# Nanobody design against a Microvirga DUF465 protein

The target is a DUF465 domain-containing protein from Microvirga.

Target sequence: MAVHVKYPLGHRVPNADGFYSSDILPLLQNILAELADLDFAHEKNLNRIRQSAADDAEKSAMIVRLRRQHRDMREPFVHELTTLRERIDTIFR

Starting nanobody, numbered sequentially along its chain: QVQLQESGGGVVGPGGSLRLACAFSGRTSGPDIMAWFRQTPGEERDFVAAINWSGALTSYGDFVEGRFTITRDNAKNTVNLQMNFLKPEDTADYYCAAVLWDSSGNADLYWGQGTQVTVSS

Modelled complex:
Amino acid sequence: MAVHVKYPLGHRVPNADGFYSSDILPLLQNILAELADLDFAHEKNLNRIRQSAADDAEKSAMIVRLRRQHRDMREPFVHELTTLRERIDTIFR
Amino acid sequence: QVQLQESGGGVVGPGGSLRLACAFSGRTSGPDIMAWFRQTPGEERDFVAAINWSGALTSYGDFVEGRFTITRDNAKNTVNLQMNFLKPEDTADYYCAAVLWDSSGNADLYWGQGTQVTVSS
Repeated sequence: MAVHVKYPLGHRVPNADGFYSSDILPLLQNILAELADLDFAHEKNLNRIRQSAADDAEKSAMIVRLRRQHRDMREPFVHELTTLRERIDTIFR
Repeated sequence: QVQLQESGGGVVGPGGSLRLACAFSGRTSGPDIMAWFRQTPGEERDFVAAINWSGALTSYGDFVEGRFTITRDNAKNTVNLQMNFLKPEDTADYYCAAVLWDSSGNADLYWGQGTQVTVSS
């Protein structure tokens, strides 16, 4: 299994000592960039629903589904941030 | 309610300077990490800078090349981005972001509304 330049979160194989500070910065940047993409795509999709011709009941149902999808897509990145919390505090003190 | 408010954007000539600020509110303690991103219309966001809660460690995108400095003032719950030697390529909307951990230990990411920086002759 190869590690990609984009730092795929599910394919990380840490060194024997875990993550070094030089590894944490690219991972943090990637996580923040992925969350940024997801959050802005979500806002764009919300605006599309709000401006559509669907009635209020249809819009509400679509928004509920969209919010669920957004939460589900964000969850792995939010989990990775939580997993890194102690290392971030230790390394970036 | 967590809120982020950017300020300090504007129009400046090439080689000029601007100082962006981001005020955090809605919690008594500041965010664990603050960051800046920028976006040009039609493009994905670029990472600009990040700083941890103590201010001891900072990270910058490669395009910064030593021209920007991120700092934070925890007493005022603000983070600043000093931008020097600005180029037309730096023209973008600049967004502040904050990472906080909630009482359950889960991370959350919050975004400001953005502030426009325009570098033109």

Every structure and every effect on binding described here is a computed prediction, not a measurement.

## The CDR3 and CDR2 contacts

Round 1 makes the mutation Leu109→Gln in the binder's CDR3, where leucine rests against target Leu32 and Leu35. The variant shows a loss of predicted affinity, and the starting design remains the parent sequence. Glutamine cannot be placed reliably, but a polar amide is probably a poor partner for these leucines.

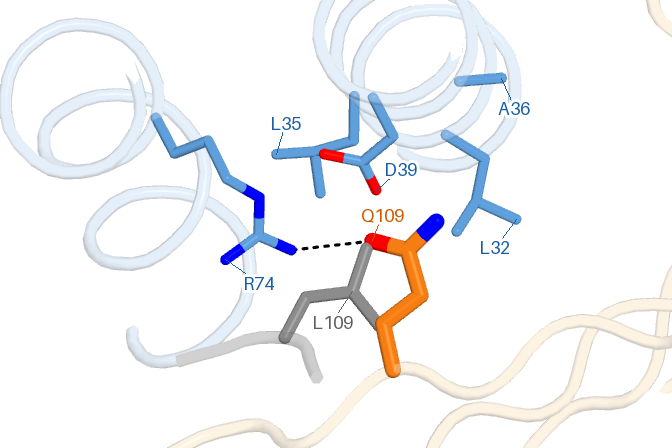
Leu109→Gln, with the old side chain in gray, the new one in orange, and target residues including Leu32 and Leu35 in blue. Only one of the repeated predictions is pictured each time, with dashes for its possible hydrogen bonds; a bond that most other predictions lack is treated as absent in the text.

Round 2 pairs Asn52→His with Leu57→Glu in CDR2. Asn52 touches target Phe92 and hydrogen-bonds to its backbone, while Leu57 lies against target Ile91 and Phe92. The pair has essentially no effect on predicted binding and is not kept. There is no dependable model of the complex to explain why such different chemistry is tolerated.

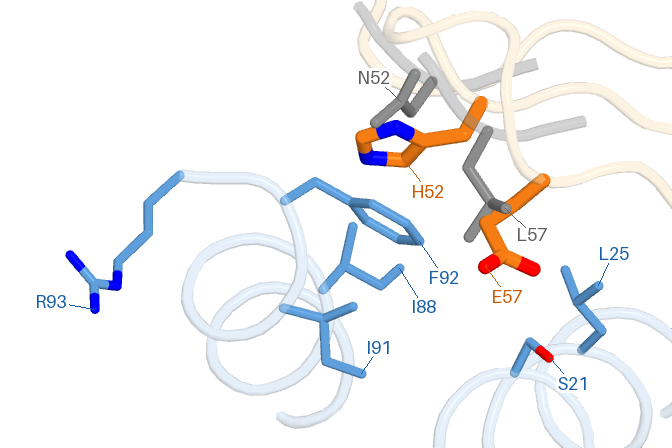
Asn52→His and Leu57→Glu, shown with target Leu25, Ile88, Ile91 and Phe92.

Round 3 tries Leu109→Arg, again at the contact with target Leu32 and Leu35. The binder bearing it is predicted to engage the target less tightly than the parent sequence does. Its geometry is uncertain, though arginine, like glutamine, presumably brings a water-loving group to a surface that prefers hydrocarbon.

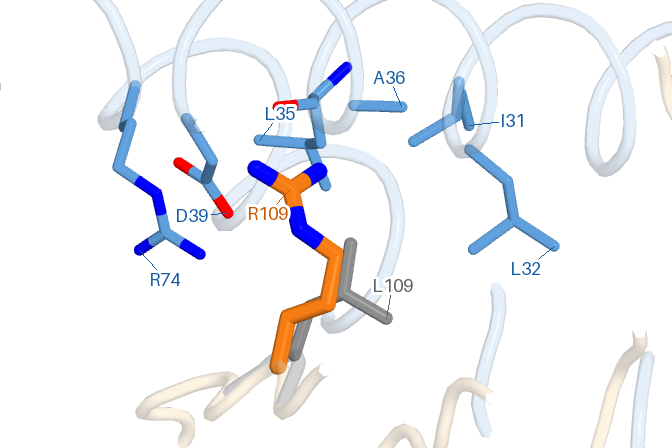
Leu109→Arg laid onto the parent's pose, near target Leu32, Leu35, Asp39 and Arg74.

Round 4 combines Ala56→Pro and Leu57→Met in CDR2. Ala56 only grazes target Phe92 and Arg93, and Leu57 meets target Ile91 and Phe92. Bearing both mutations, the binder has about the same predicted binding strength, so the parent sequence stands. The new contacts are unresolved, but methionine may preserve enough of leucine's nonpolar character.

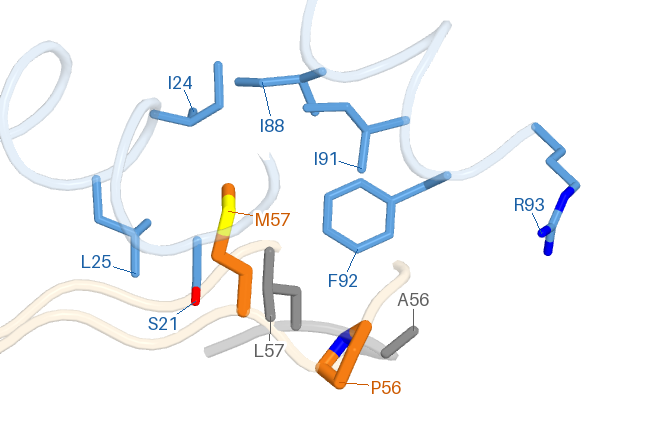
Ala56→Pro and Leu57→Met, shown with target Leu25, Ile91, Phe92 and Arg93.

Round 5 changes CDR3 by Gly105→Phe, at a residue whose backbone hydrogen-bonds to target Thr82. The predicted outcome for binding is a decline. No trustworthy pose emerges. Glycine takes little room and allows unusual backbone angles, so a large ring may crowd or reshape the loop.

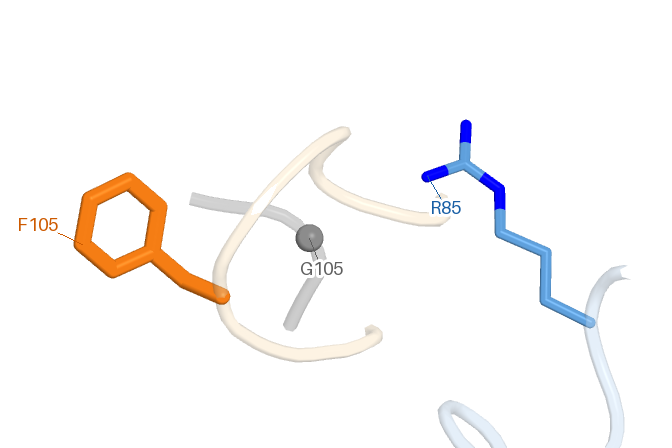
Gly105→Phe laid onto the parent's pose, with target Arg85.

Round 6 moves one residue along to Asn106→Pro, where asparagine makes only glancing contact with target Thr82. The variant shows a large gain in predicted affinity and becomes the parent sequence.

Proline itself merely brushes target Val78 and Thr82, and the new bonds appear elsewhere in CDR3. Binder Trp101 now hydrogen-bonds to the backbone of target Leu81, and the backbones of binder Trp101 and Asp102 bond to target Arg85. Because proline's ring restricts backbone rotation, it probably holds the loop in a shape that suits this target helix.

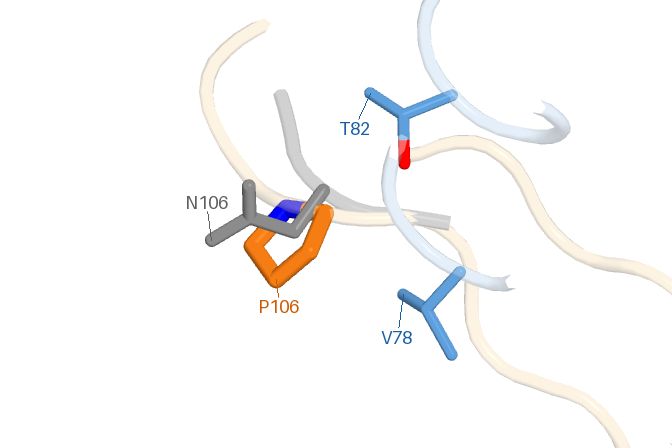
Asn106→Pro, shown with target Val78 and Thr82.

Round 7 introduces Ser54→Asp and Leu57→Phe in CDR2. In the new parent sequence, Ser54 hydrogen-bonds to the backbone of target Arg93, and Leu57 contacts target Leu25 and Phe92. Together the mutations weaken predicted binding.

The binder shifts on the target, leaving Asp54 without a lasting partner and Phe57 against target Phe19 and Tyr20. Binder Asn52 and Ala56 lose their hydrogen bond and packing, respectively, with target Phe92. In exchange, binder Trp101 reaches target Leu28, binder Leu109 reaches target Leu32, and binder Asp108 forms a salt bridge with target Arg74. These additions apparently do not repay the loosened hold on the target's C-terminal end.

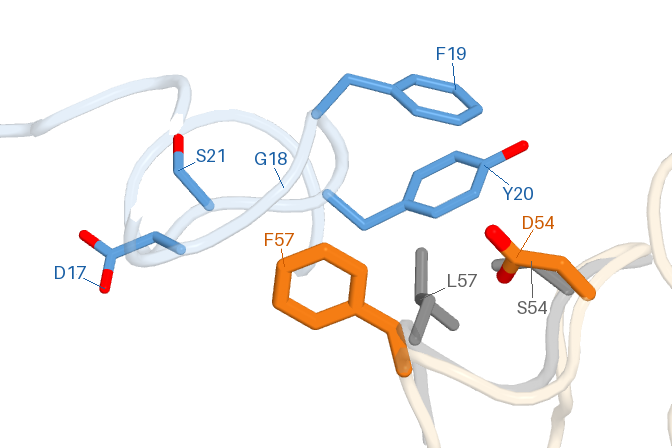
Ser54→Asp and Leu57→Phe, with the old binder laid onto the new pose near target Asp17, Phe19 and Tyr20.

Round 8 makes Gly105→Thr and Leu109→Trp in CDR3. The glycine now only skims target Thr82, and the leucine sits against target Leu35. The binder bearing this pair is predicted to engage the target far less tightly than the parent sequence does. It has no reliable placement. Both mutations add bulk at positions that have already resisted change, so either could be responsible.

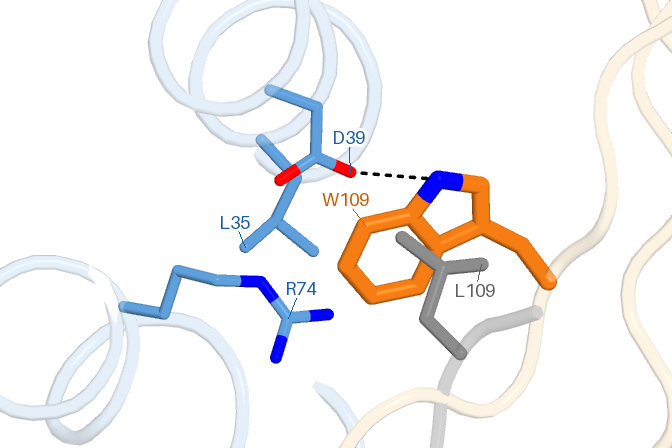
Leu109→Trp, shown with target Leu35, Asp39 and Arg74.

Round 9 couples Asn52→Ser, at CDR2's hydrogen bond to the backbone of target Phe92, with Gly105→Val, at CDR3's light contact with target Thr82. With these substitutions, the binder is expected to bind much less strongly.

Ser52 keeps no stable contact, and Val105 just reaches target Arg85. The hydrogen bonds from binder Ser54 to target Arg93 and from the binder's Trp101 backbone to target Arg85 disappear, although binder Asp108 gains a salt bridge to target Arg74. Serine may be too short to replace asparagine, and branched valine may distort CDR3, but this round cannot separate the effects.

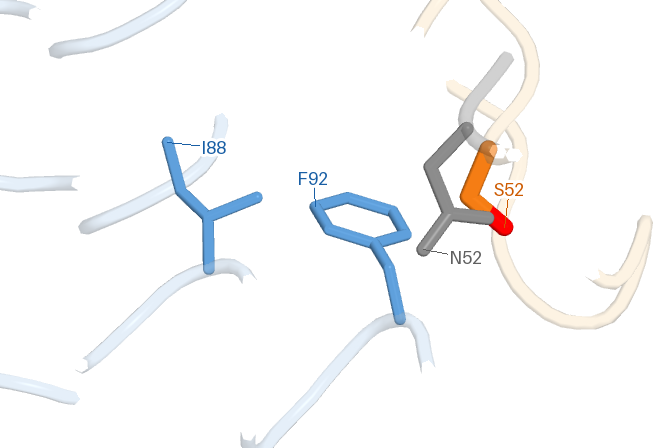
Asn52→Ser, shown with target Ile88 and Phe92.

## CDR1 and the length of CDR3

Round 10 tests Ser29→Phe in CDR1, where serine has no persistent contact with the target. The result is a decline in predicted binding. Phenylalanine finds no partner either, yet binder Ser54 loses its bond to the backbone of target Arg93, and binder Ala56 loses its packing against target Phe92. The effect may be indirect, since nothing at the mutated site explains it.

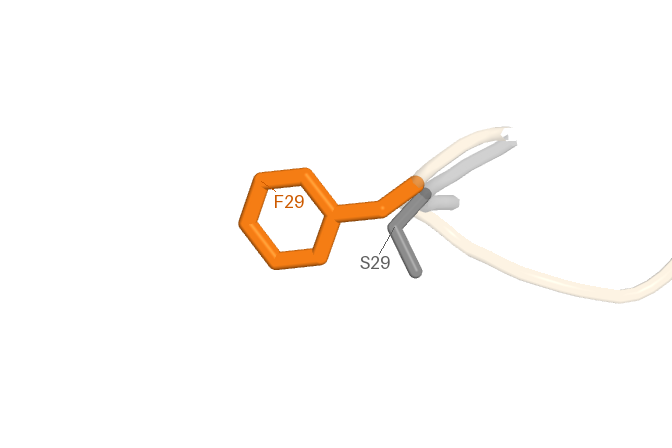
Ser29→Phe, with no target residue close enough to be drawn.

Round 11 joins Val99→Ile to Leu109→Tyr in CDR3, replacing residues that lean on target Leu81 and Leu35, respectively. This variant suffers a large loss of predicted affinity, and its contacts cannot be assigned. Both side chains grow, which may overfill snug sites. Every replacement of Leu109 so far has accompanied a loss, suggesting that its size and nonpolar surface both matter, though neither aromatic is tested alone.

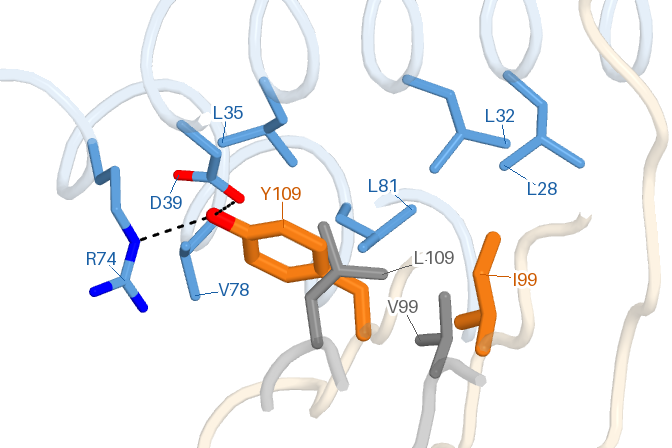
Val99→Ile and Leu109→Tyr, shown with target Leu32, Leu35, Val78 and Leu81.

Round 12 makes Ser103→Val at a CDR3 position in faint contact with target Arg85. The mutation leaves predicted binding about where it was and is not carried forward. Valine's contact with that arginine is equally faint, so this side chain probably contributes little to the interface.

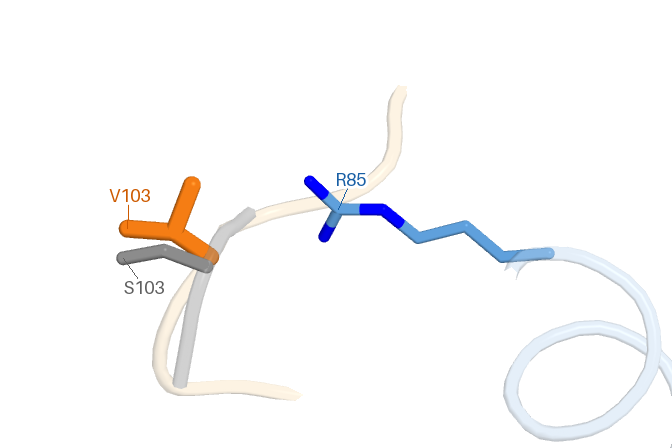
Ser103→Val, shown with target Arg85.

Round 13 tries Trp101→Val in CDR3. The tryptophan lies against target Arg85 and Ile88, hydrogen-bonds to the backbone of target Leu81, and bonds through its own backbone to target Arg85. The binder bearing valine is predicted to hold the target far less tightly than the parent sequence does. No clear binding arrangement remains. Valine has neither the broad face of the indole ring nor its NH donor, which likely explains the loss.

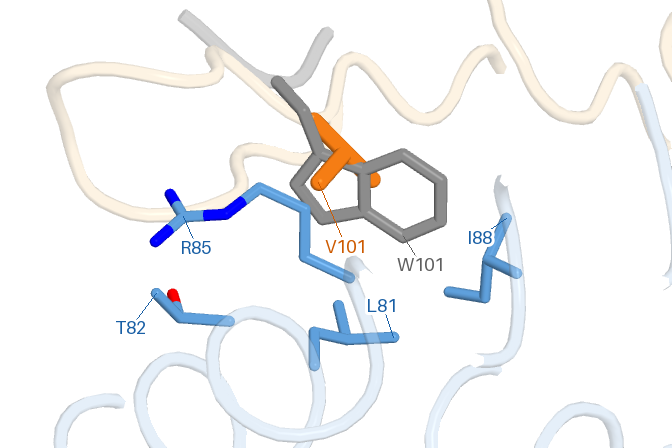
Trp101→Val, shown with target Leu81, Thr82, Arg85 and Ile88.

## Around target Leu25 and Arg85

Round 14 combines Thr58→Ile in CDR2 with Asp102→Glu in CDR3. Thr58 grazes target Leu25, and the backbone of Asp102 hydrogen-bonds to target Arg85. The pair improves predicted binding, and both mutations enter the parent sequence.

Ile58 and Glu102 make the same contacts as their predecessors, while binder Trp101 gains packing against target Thr82. A subtle settling of CDR3 is plausible, but the contacts do not reveal which mutation matters.

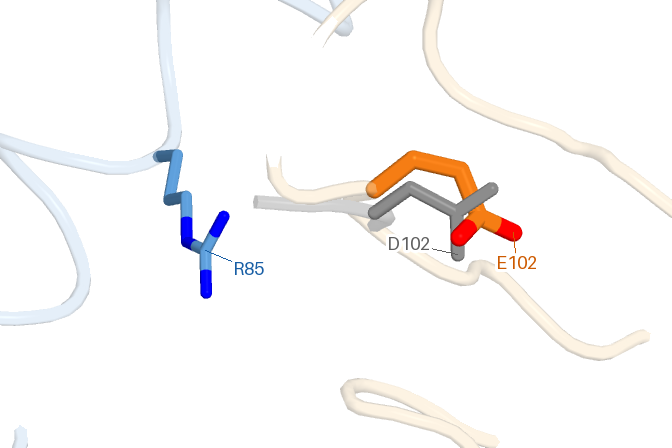
Asp102→Glu, shown with target Arg85.

Round 15 changes CDR2 by Ser59→Ile. The serine touches target Leu25 and hydrogen-bonds to target Gln29. The predicted outcome for binding is an improvement, and this variant becomes the parent sequence.

Isoleucine gives up the hydrogen bond but nestles against target Leu25, Leu28 and Gln29. Elsewhere, binder Arg45 gains contact with target Asp37, and binder Ser54 bonds to the backbone of target Phe92. On this leucine-rich helix face, added nonpolar contact seems to be worth more than a hydrogen bond for which water can compete.

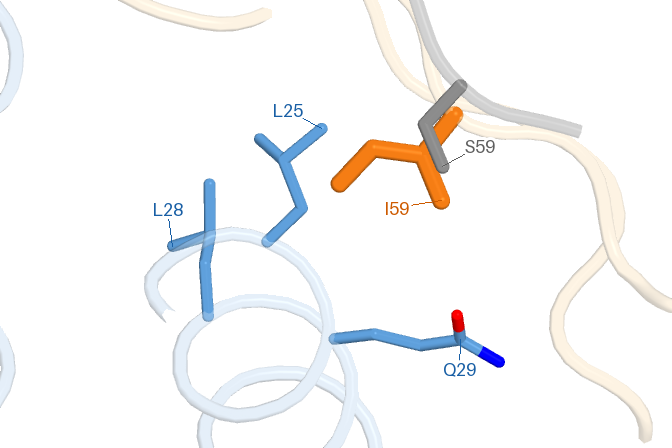
Ser59→Ile, shown with target Leu25, Leu28 and Gln29.

Round 16 makes Ser103→Asn and Leu109→Lys in CDR3, where the serine skims target Arg85 and the leucine meets target Leu35. The variant shows a large drop in predicted affinity, with no dependable pose. Lysine is the likelier cause, since position 103 tolerates valine while polar residues at 109 fare poorly on their own, but a role for asparagine cannot be excluded.

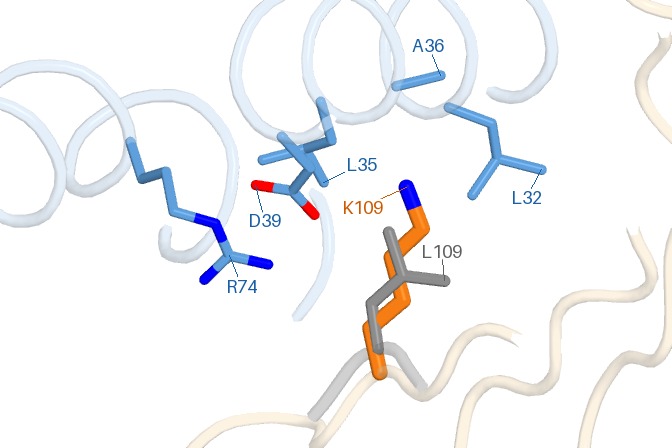
Leu109→Lys laid onto the parent's pose, near target Leu32, Leu35, Asp39 and Arg74.

Round 17 pairs Leu57→Asn with Ile59→Thr in CDR2. Leu57 now contacts target Leu25, Leu28, Ile88 and Phe92, and Ile59 covers target Leu25, Leu28 and Gln29. These mutations greatly weaken predicted binding. The new side chains cannot be located with confidence, but making both polar probably dismantles a shared hydrophobic patch. Glutamate at 57 is tolerated within round 2's pair, so the loss may depend on position 59 or on the changed parent sequence.

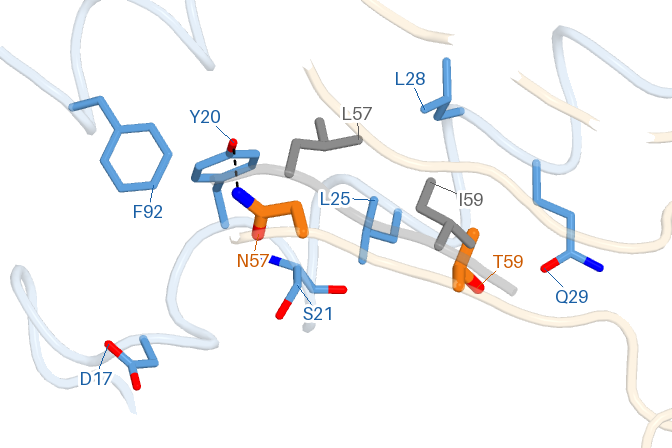
Leu57→Asn and Ile59→Thr, shown with target Leu25, Leu28, Gln29 and Phe92.

## The CDR2 and CDR1 loops

Round 18 tests Trp53→Arg in CDR2, where tryptophan only brushes target Asp89. The binder bearing arginine is predicted to engage the target about as tightly as the parent sequence, which is retained. Arginine makes no lasting contact with the target, a reminder that a nearby opposite charge does not guarantee a salt bridge.

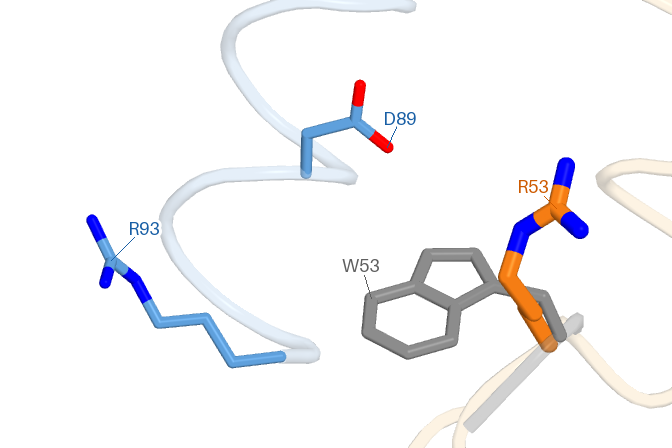
Trp53→Arg, shown with target Asp89 and Arg93.

Round 19 repeats Ser29→Phe on the current parent sequence, in which this CDR1 serine still has no regular partner on the target. Bearing the mutation, the binder has essentially unchanged predicted binding strength, and serine stays. Phenylalanine again makes no stable contact. The contrast with round 10 may reflect the different background or variability in the predictions.

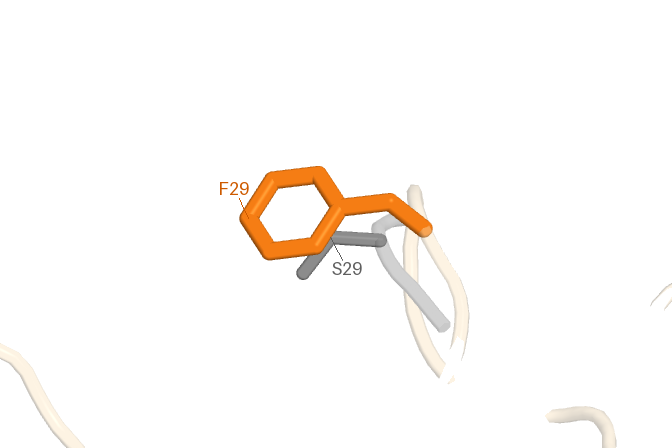
Ser29→Phe, with no target residue within drawing distance.

## The interface as a whole

The best design is the one from round 15, which carries Thr58→Ile, Ser59→Ile, Asp102→Glu and Asn106→Pro. It is predicted to bind far better than the starting nanobody, and its interface is modelled with confidence.

Final sequence: QVQLQESGGGVVGPGGSLRLACAFSGRTSGPDIMAWFRQTPGEERDFVAAINWSGALIIYGDFVEGRFTITRDNAKNTVNLQMNFLKPEDTADYYCAAVLWESSGPADLYWGQGTQVTVSS

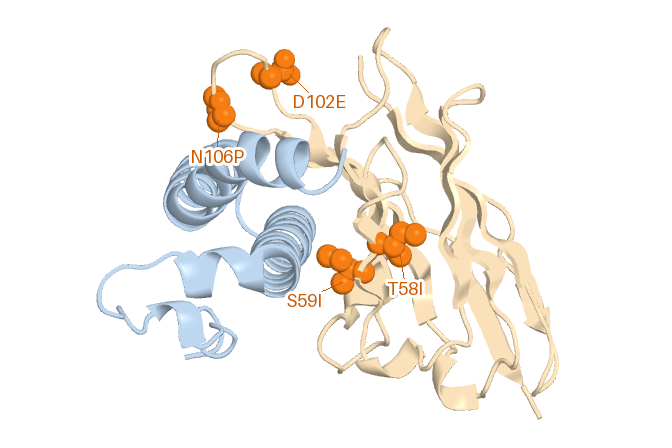
The whole final complex, with the target in pale blue, the binder in pale orange, and side chains that differ from the start as orange spheres.

In CDR3, the predictions favor tryptophan at 101, offering a broad ring to target Leu84, Arg85 and Ile88 and a hydrogen bond to the backbone of target Leu81. They also favor leucine at 109 against target Leu35, and glycine at 105 followed by proline at 106, probably for loop shape. Binder Val99 and Ala107 add compact nonpolar contacts with target Leu81, while the backbones of binder Glu102 and Ala107 bond to target Arg85 and Thr82, respectively.

In CDR2, they favor aliphatic side chains at 57 and 59 over target Leu25 and Leu28, with binder Asn52 and Ser54 supplying hydrogen bonds to the target's C-terminal backbone. The framework contributes too, although no round tests it. Binder Phe37, Phe47, Tyr95 and Trp111 line the target helix from Gln29 to Phe40, and binder Arg45 forms a salt bridge with target Asp37.

The predictions disfavor polar or charged residues at binder position 109, valine in place of Trp101, and bulk at 105. On the weaker evidence of paired mutations, they also disfavor aromatics at 109 and making 57 and 59 polar together. Changes at the peripheral positions 29, 53 and 103 bring no predicted gain. Overall, they favor well-fitted nonpolar side chains on the target's helices, presented by loops that keep their hydrogen bonds in place.